The target is an NlpC/P60 domain-containing protein from Bacteroidota, and the sequence used here may be only one domain of it.

Target sequence: MAQTNRANYLAWLFFALLLSSCGTSKIQVKQKVKPPNTIAVEDLIDHAQSFLGTPYKWGGQSKKGIDCSGLIYSCFDAINLPVPRVTSELVKTGSKVAPRDLVPGDLVFFKTGKSRKKVNHVGLVIGQKDRGALFIHASTSKGVMISKLDEPYWHSTFITARRLIK

Starting binder, a 67-residue minibinder: QKLSQEEIDAYSDSVEAEVKALLKAGVSAKKIDKLAKEVAKKYRPPGIPKAEIIEGYDQLVDKHEDQ

This is the structural model for those sequences.
């Protein structure tokens, strides 16, 4: 069991103790381990990408429709790391990250719309390009899509970034 | 007392219809935000946090105010 502190492996046994009525329940060795941060980030991003093209739906958390913080919530739920469901609480979670230091798994926050008075949009960084981060998010107009942080609209509306996975 | 996802989706549809009607009637995004705060305070469905309702109205205004 290589322990990187981010990966836990449960022993897989072909024999379960018969305790379930006495414990027979243990034939499945589903090793529910906390993945390493690299694996957790990969799983987070894979989950997010499976939502590409999902339409926007406020309050949604499924492929039938999802909102911006719902996408984040669903992704982090998939890696068993609970996060707040709403953007206004998410923006206070984790550690602040400078835009130059963004890595996949980081959250990026924006003020969109005419008011632009408070953070109301969030996305998940999935990669780096020569000119800046790529992030996936549930756009109100286009559903779940990938955008570039250095596009003028996203650059001008960007507020802060957070790291929840070390 | 918790709403199912289907019930949340139906509530979401009703809020979206309300926001669209308000925007069509010329109600400003600022006034809709004040309404959302009133709804979250006085008319909130059980199981939906106040912050989520307020954010929902804001996101739906953003979705529909583009003319």
């Amino acid at each position: 069991m290589a322990q990187t502190n981010r990966a836990n492996y449960l022993a897989w046994l072909f024999f379960a103790l018969l305790l379930s009525s006495c414990g027979t329940s243990k034939i499945q060795v589903k090793q529910k381990v906390k993945p390493p941060n690299t694996i957790a980030v990969e799983d987070l991003i894979d989950h997010a990408q499976s939502f590409l093209g999902t339409p926007y739906k406020w309050g949604g958390q499924s492929k039938k429709g999802i909102d911006c913080s719902g996408l984040i919530y669903s992704c982090f739920d998939a890696i068993n790391l609970p996060v707040p469901r709403v953007t206004s609480e998410l923006v206070k979670t984790g550690s602040k990250v400078a835009p130059r230091d963004l890595v996949p798994g980081d959250l990026v926050f924006f003020k969109t719309g005419k008011s632009r008075k408070k953070v109301n949009h969030v996305g998940l960084v999935i990669g780096q390009k020569d000119r800046g981060a790529l992030f996936i998010h549930a756009s109100t107009s286009k559903g779940v899509m990938i955008s570039k942080l250095d596009e003028p609209y996203w650059h001008s509306t960007f507020i802060t970034a957070r790291r929840l996975i070390k | 007392q918790k709403l199912s996802q289907e019930e949340i989706d139906a509530y979401s549809d009703s809020v979206e219809a309300e926001v669209k009607a308000l925007l069509k009637a010329g109600v400003s995004a600022k006034k809709i935000d004040k309404l959302a705060k009133e709804v979250a305070k006085k008319y909130r469905p059980p199981g939906i946090p106040k912050a989520e309702i307020i954010e929902g109205y804001d996101q739906l205004v953003d979705k529909h105010e583009d003319q």

Every structure and every outcome described here was computed by a model, and none of the effects has been tested in the laboratory.

The first step made one change to the starting binder, Gln59 to Glu in the third helix, and it is predicted to be damaging. Gln59 had hydrogen-bonded through its side chain to the backbone of the target's Asn120. Glu59 lost that bond and lay instead against the target's Tyr56 and Thr140, while the whole binder shifted in its modelled pose. A likely reason is that a charged side chain suits this spot less well than a neutral one. The starting binder remained the incumbent.

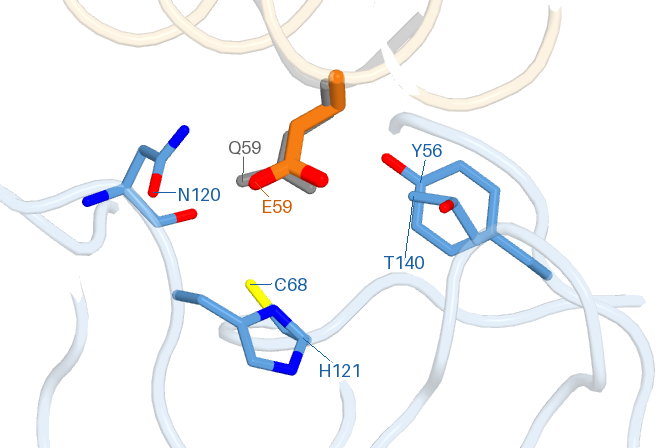
Close-up of Gln59 to Glu, with the old side chain gray, the new one orange and the target's residues, including Tyr56, Asn120 and Thr140, in blue. Throughout, dashed lines are the polar contacts of just the one model drawn; the discussion ignores those that don't recur across predictions.

The second step tried Glu52 to Asp, near the start of the same helix. This shortening is predicted to be advantageous, and Asp52 was carried forward. The contacts do not clearly explain why. Glu52 had made a backbone hydrogen bond to the target's Trp58 and packed against its Val86; Asp52 kept only the packing. Elsewhere, the binder's Glu65 gained a salt bridge with the target's Lys114, but Glu55 lost its packing on Thr87 and its hydrogen bond to that residue's backbone.

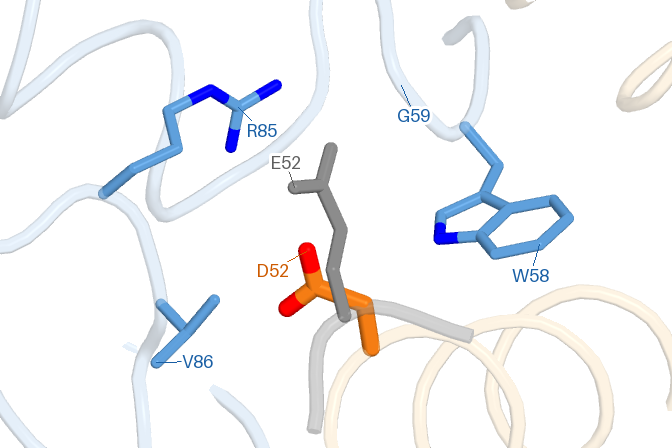
Close-up of Glu52 to Asp, beside the target's Trp58, Gly59, Arg85 and Val86.

Next came Gln5 to His, in the first helix, a change predicted to be damaging. The side chain of Gln5 had hydrogen-bonded to the backbone of the target's Gly59, whereas His5 made no steady contact with the target at all. The loss of that polar anchor probably accounts for the result. Gln5 stayed.

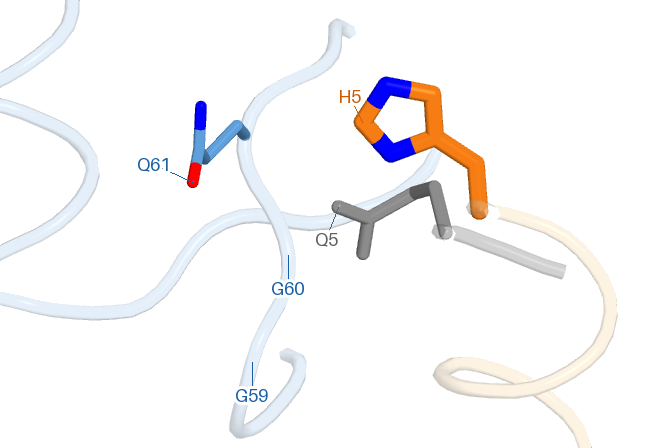
Close-up of Gln5 to His, beside the target's Gly59, Gly60 and Gln61.

The fourth step paired two neighboring changes in the third helix, Asp52 to Phe and Ile53 to Leu. Together they are predicted to be advantageous, and both entered the incumbent. Asp52 had touched only the target's Val86; Phe52 spread over Trp58, Gly59, Arg85 and Val86. Ile53 had made slight contact with Trp58, and Leu53 packed against it properly. Glu55 also recovered its packing on Thr87 and its hydrogen bond to the backbone there. Greater nonpolar contact, much of it around an aromatic target residue, is a reasonable explanation, though the pair cannot show how much each change contributed.

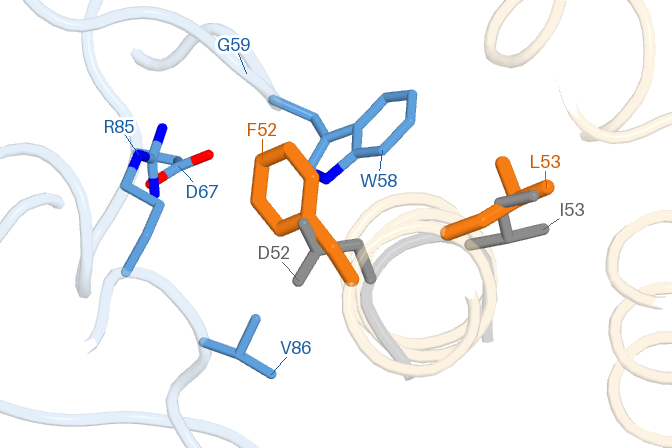
Close-up of Asp52 to Phe and Ile53 to Leu, beside the target's Trp58, Gly59, Arg85 and Val86.

Gln59 to Glu was then tried again, now on the improved incumbent. Here it is predicted to be severely damaging, a larger penalty than before. In this background Gln59 hydrogen-bonded both to the target's Tyr56 and to the backbone of Asn120. Glu59 kept the first bond and lost the second. The inference from the first step still fits: the added negative charge is probably unwelcome here. Gln59 was retained.

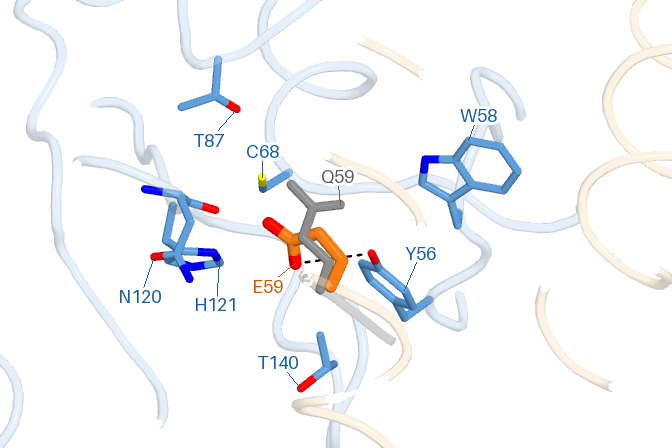
Close-up of Gln59 to Glu in the later background, beside the target's Tyr56, Asn120 and Thr140.

In the sixth step the change was Glu55 to Phe, one helical turn before Gln59. The model judged it severely damaging. Glu55 had been a busy polar contact, hydrogen-bonding to both the side chains and the backbone of the target's Thr87 and Ser88 while packing on Thr87. Phe55 packed on Asn120 instead, and the pose shifted. Phe52 lost its contact with Arg85, Asp58 its hydrogen bond to Asn120, and Glu65 its salt bridge with Lys114. Phenylalanine's side chain cannot hydrogen-bond, which probably left the polar Thr87 and Ser88 poorly matched. The incumbent kept Glu55.

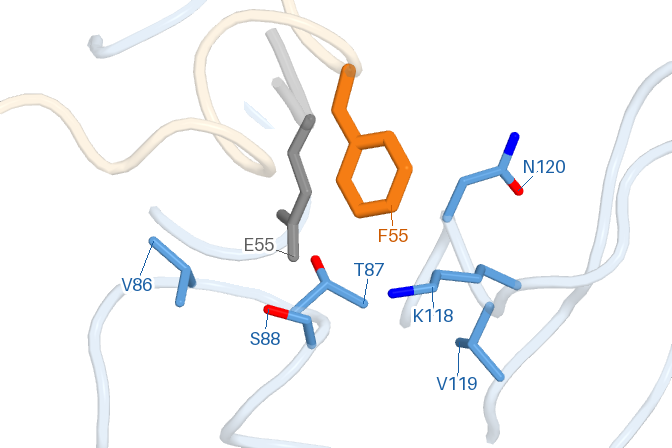
Close-up of Glu55 to Phe, beside the target's Val86, Thr87, Ser88 and Asn120.

Another double change followed: Phe52 to Met with Leu53 to Pro. The combination is predicted to be severely damaging. Phe52 had covered Trp58, Gly59, Arg85 and Val86 of the target, and Leu53 had packed on Trp58. For the variant, the model found no placement reliable enough for its contacts to be read. Proline is generally a poor fit inside a helix, so it may have been the larger problem, but the two changes were not separated. Neither was kept.

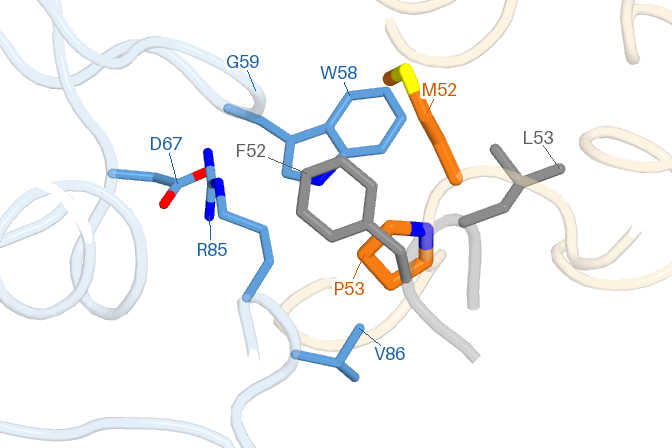
Close-up of Phe52 to Met and Leu53 to Pro, with the variant laid onto the earlier design's pose, beside the target's Trp58, Gly59, Arg85 and Val86.

The eighth step returned to position 59 with Gln59 to Met, a change predicted to be tolerated, with essentially no gain or loss. Met59 gave up the hydrogen bonds to the target's Tyr56 and Asn120 but packed on Asn120 and Thr140. Nearby, Asp58 gained a salt bridge with the target's Arg116, while Glu65 lost its own with Lys114. Since an uncharged side chain was acceptable even without the hydrogen bonds, charge looks like the better explanation for glutamate's poor showing. With no advantage to carry forward, Gln59 remained in the incumbent.

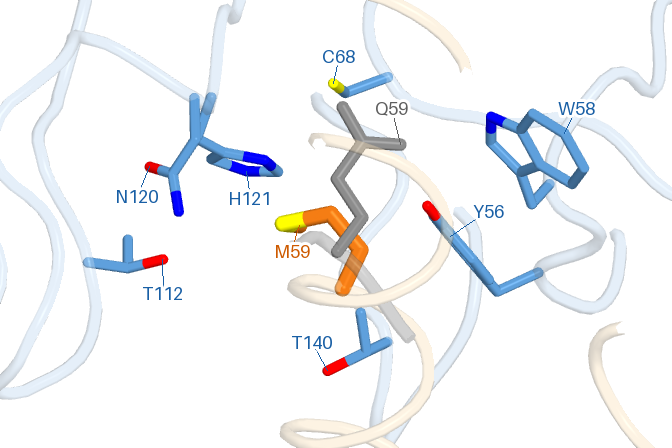
Close-up of Gln59 to Met, beside the target's Tyr56, Thr112, Asn120 and Thr140.

Leu53 to Met and Asp62 to Ser were then made together, both in the third helix, and the pair is predicted to be damaging. Leu53 had packed on the target's Trp58, which Met53 only grazed. Asp62 had hydrogen-bonded to Thr140; Ser62 made only marginal contact with Thr112, Asn120 and Thr140. The salt bridge from Glu65 to Lys114 was lost too. Weaker contact at both sites probably mattered, in unknown proportions. Both original residues stayed.

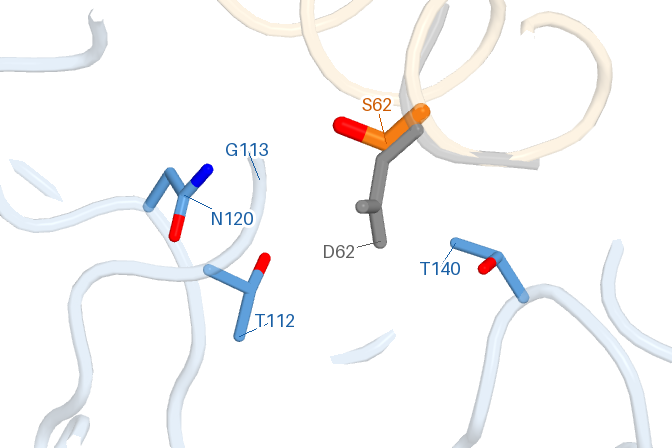
Close-up of Asp62 to Ser, beside the target's Thr112, Gly113, Asn120 and Thr140.

The tenth step combined Phe52 to Ile with Glu55 to Asp. It is predicted to be severely damaging. The incumbent's Phe52 covered the patch around the target's Trp58 and Val86, and its Glu55 held Thr87 and Ser88 through hydrogen bonds. The variant had no trustworthy modelled pose, so its replacement contacts are unknown. Isoleucine lacks an aromatic ring and aspartate has a shorter reach than glutamate; either loss could have contributed. The incumbent was unchanged.

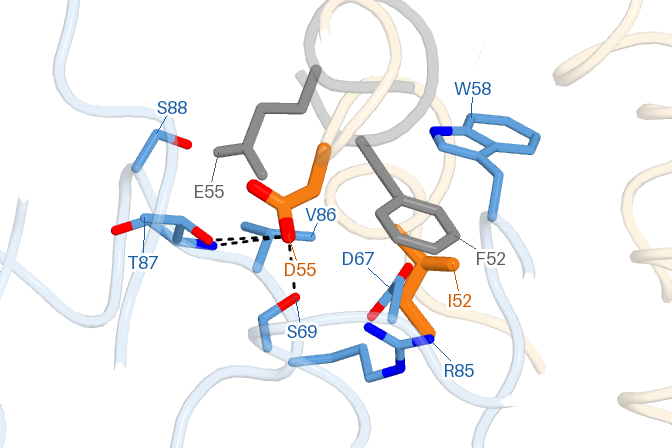
Close-up of Phe52 to Ile and Glu55 to Asp, beside the target's Trp58, Arg85, Val86, Thr87 and Ser88.

Glu55 to Pro came next, a single change at the same polar contact point. The prediction was again severe damage. Glu55's hydrogen bonds to Thr87 and Ser88 could not be made by a proline side chain, and proline also tends to disrupt helices. Either effect may explain why the model could not place this variant with confidence. Glu55 was kept.

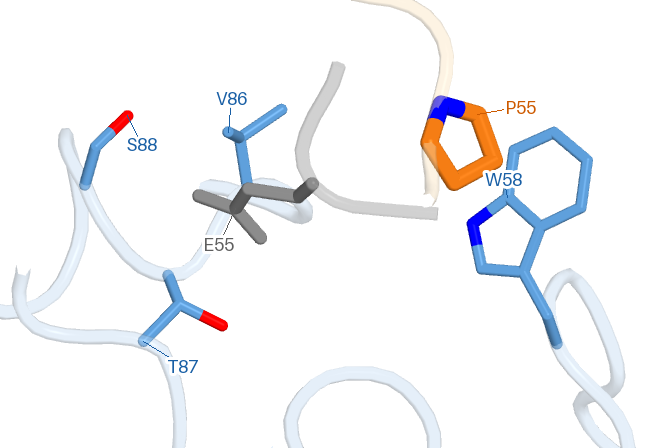
Close-up of Glu55 to Pro, with the variant laid onto the earlier design's pose, beside the target's Trp58, Val86, Thr87 and Ser88.

In the twelfth step, Ile54 to Arg altered a third-helix residue that had no steady contact with the target. Even so, the change is predicted to be severely damaging, and no dependable pose emerged. The interface contacts do not explain this. One possibility is that Ile54 supports the binder's own packing, where a large charged side chain would fit badly. Ile54 remained.

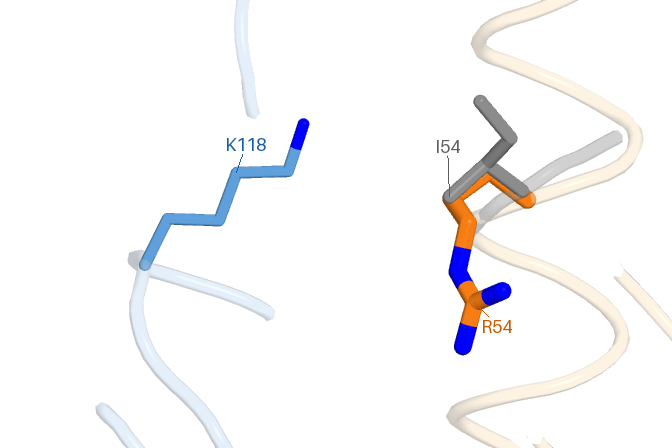
Close-up of Ile54 to Arg, with the target's Lys118 shown.

Attention moved to the first helix with Ser12 to Tyr, which is also predicted to be severely damaging. Ser12 had packed on the target's Trp58 and hydrogen-bonded through its side chain to that residue's backbone. Tyr12 yielded no reliable pose. Tyrosine is far bulkier than serine, and there was probably too little room for it at such a close contact. Ser12 was retained.

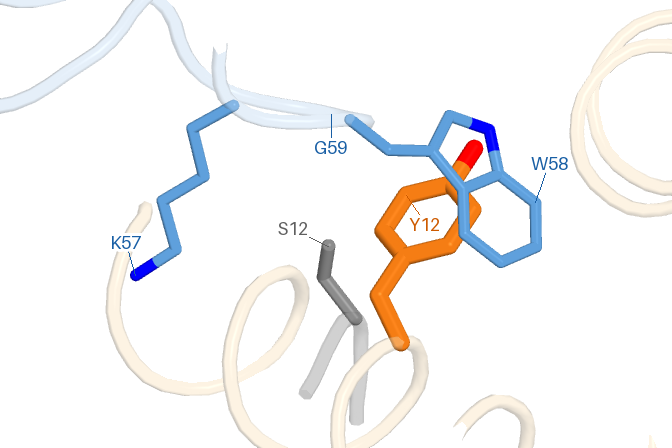
Close-up of Ser12 to Tyr, beside the target's Lys57, Trp58 and Gly59.

The fourteenth step was Asp62 to Glu, toward the end of the third helix, which lengthened the side chain but kept its charge. It is predicted to be advantageous, and Glu62 joined the incumbent. Asp62 had hydrogen-bonded to the target's Thr140. Glu62 exchanged that bond for one to Thr112 and also packed on Thr112 and Gly113. The longer side chain probably helped by reaching more of the surface.

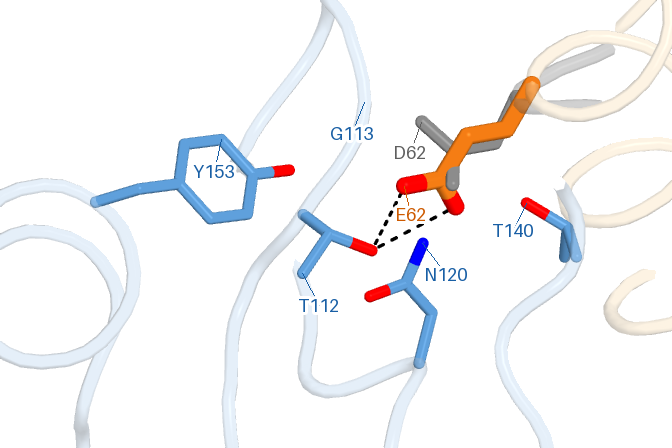
Close-up of Asp62 to Glu, beside the target's Thr112, Gly113, Asn120 and Thr140.

Val15 to Phe, in the first helix, was tried on this new incumbent and is predicted to be severely damaging. Phe15 still packed on the target's Trp58, as Val15 had, and the binder's Ile48 now touched Trp58 as well. In return, Leu53 lost its packing on Trp58, and Lys63 lost its contact with Tyr56. The larger ring may have crowded its neighbors around the tryptophan. Val15 stayed.

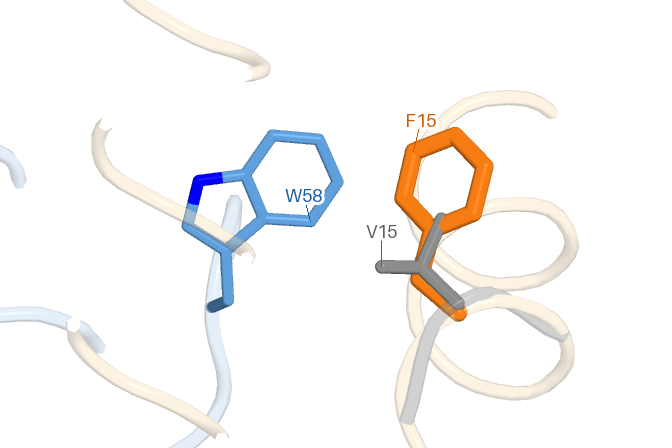
Close-up of Val15 to Phe, beside the target's Trp58.

The sixteenth step joined Gln5 to Asn in the first helix with Phe52 to Trp in the third. The pair is predicted to be damaging. Asn5 lost the hydrogen bond to the backbone of the target's Gly59 and only skimmed Gln61. Trp52 reproduced all of Phe52's contacts, including a backbone hydrogen bond to Trp58, but Glu55 lost its bond to the backbone of Ser88. Asparagine's shorter side chain is a plausible culprit, although the pairing leaves tryptophan's share unsettled. Neither change was adopted.

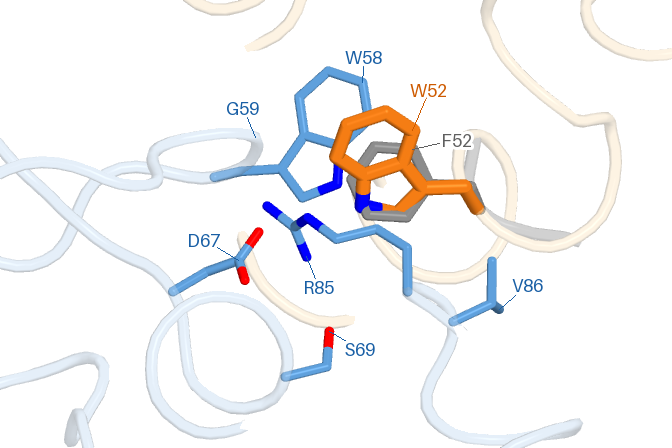
Close-up of Phe52 to Trp, beside the target's Trp58, Gly59, Arg85 and Val86.

The overall best was therefore the incumbent from the fourteenth step, which differs from the starting binder by Glu52 to Phe, Ile53 to Leu and Asp62 to Glu, and is predicted to be far better than it.

Best design: QKLSQEEIDAYSDSVEAEVKALLKAGVSAKKIDKLAKEVAKKYRPPGIPKAFLIEGYDQLVEKHEDQ

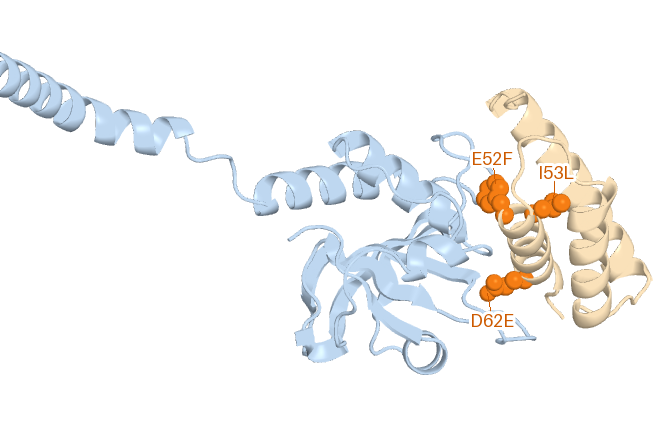
The whole complex of the best design, with the target pale blue, the binder pale orange and the side chains that differ from the start shown as orange spheres.

Taken together, the predictions favor a binder that surrounds the target's Trp58 with well-fitted nonpolar side chains and meets the polar surface beside it with specific hydrogen bonds. In the third helix, position 52 appears to want a broad aromatic residue. Phenylalanine served well alongside Leu53, while methionine, isoleucine and tryptophan appeared only in unsuccessful pairs, so their individual costs remain uncertain. Leucine is the favored choice at 53, again on the evidence of paired changes. Position 55 calls for glutamate, whose side chain can hydrogen-bond to Thr87 and Ser88; phenylalanine and proline were each severely damaging there. Position 59 should stay uncharged, with glutamine or methionine acceptable and glutamate best avoided. At 62, a long acidic side chain that reaches Thr112 is preferred.

In the first helix, glutamine at 5 is favored for its hydrogen bond to the backbone of Gly59. Position 12 needs a small polar residue, and 15 a modest nonpolar one, because bulk was heavily penalized at both. Asp9 and Asp13 lie against the target's Lys57, where negative charge makes sense, although neither was varied. Finally, a residue that does not touch the target is not necessarily free to change: Ile54 is best left nonpolar, and proline is best kept out of the third helix's contact surface.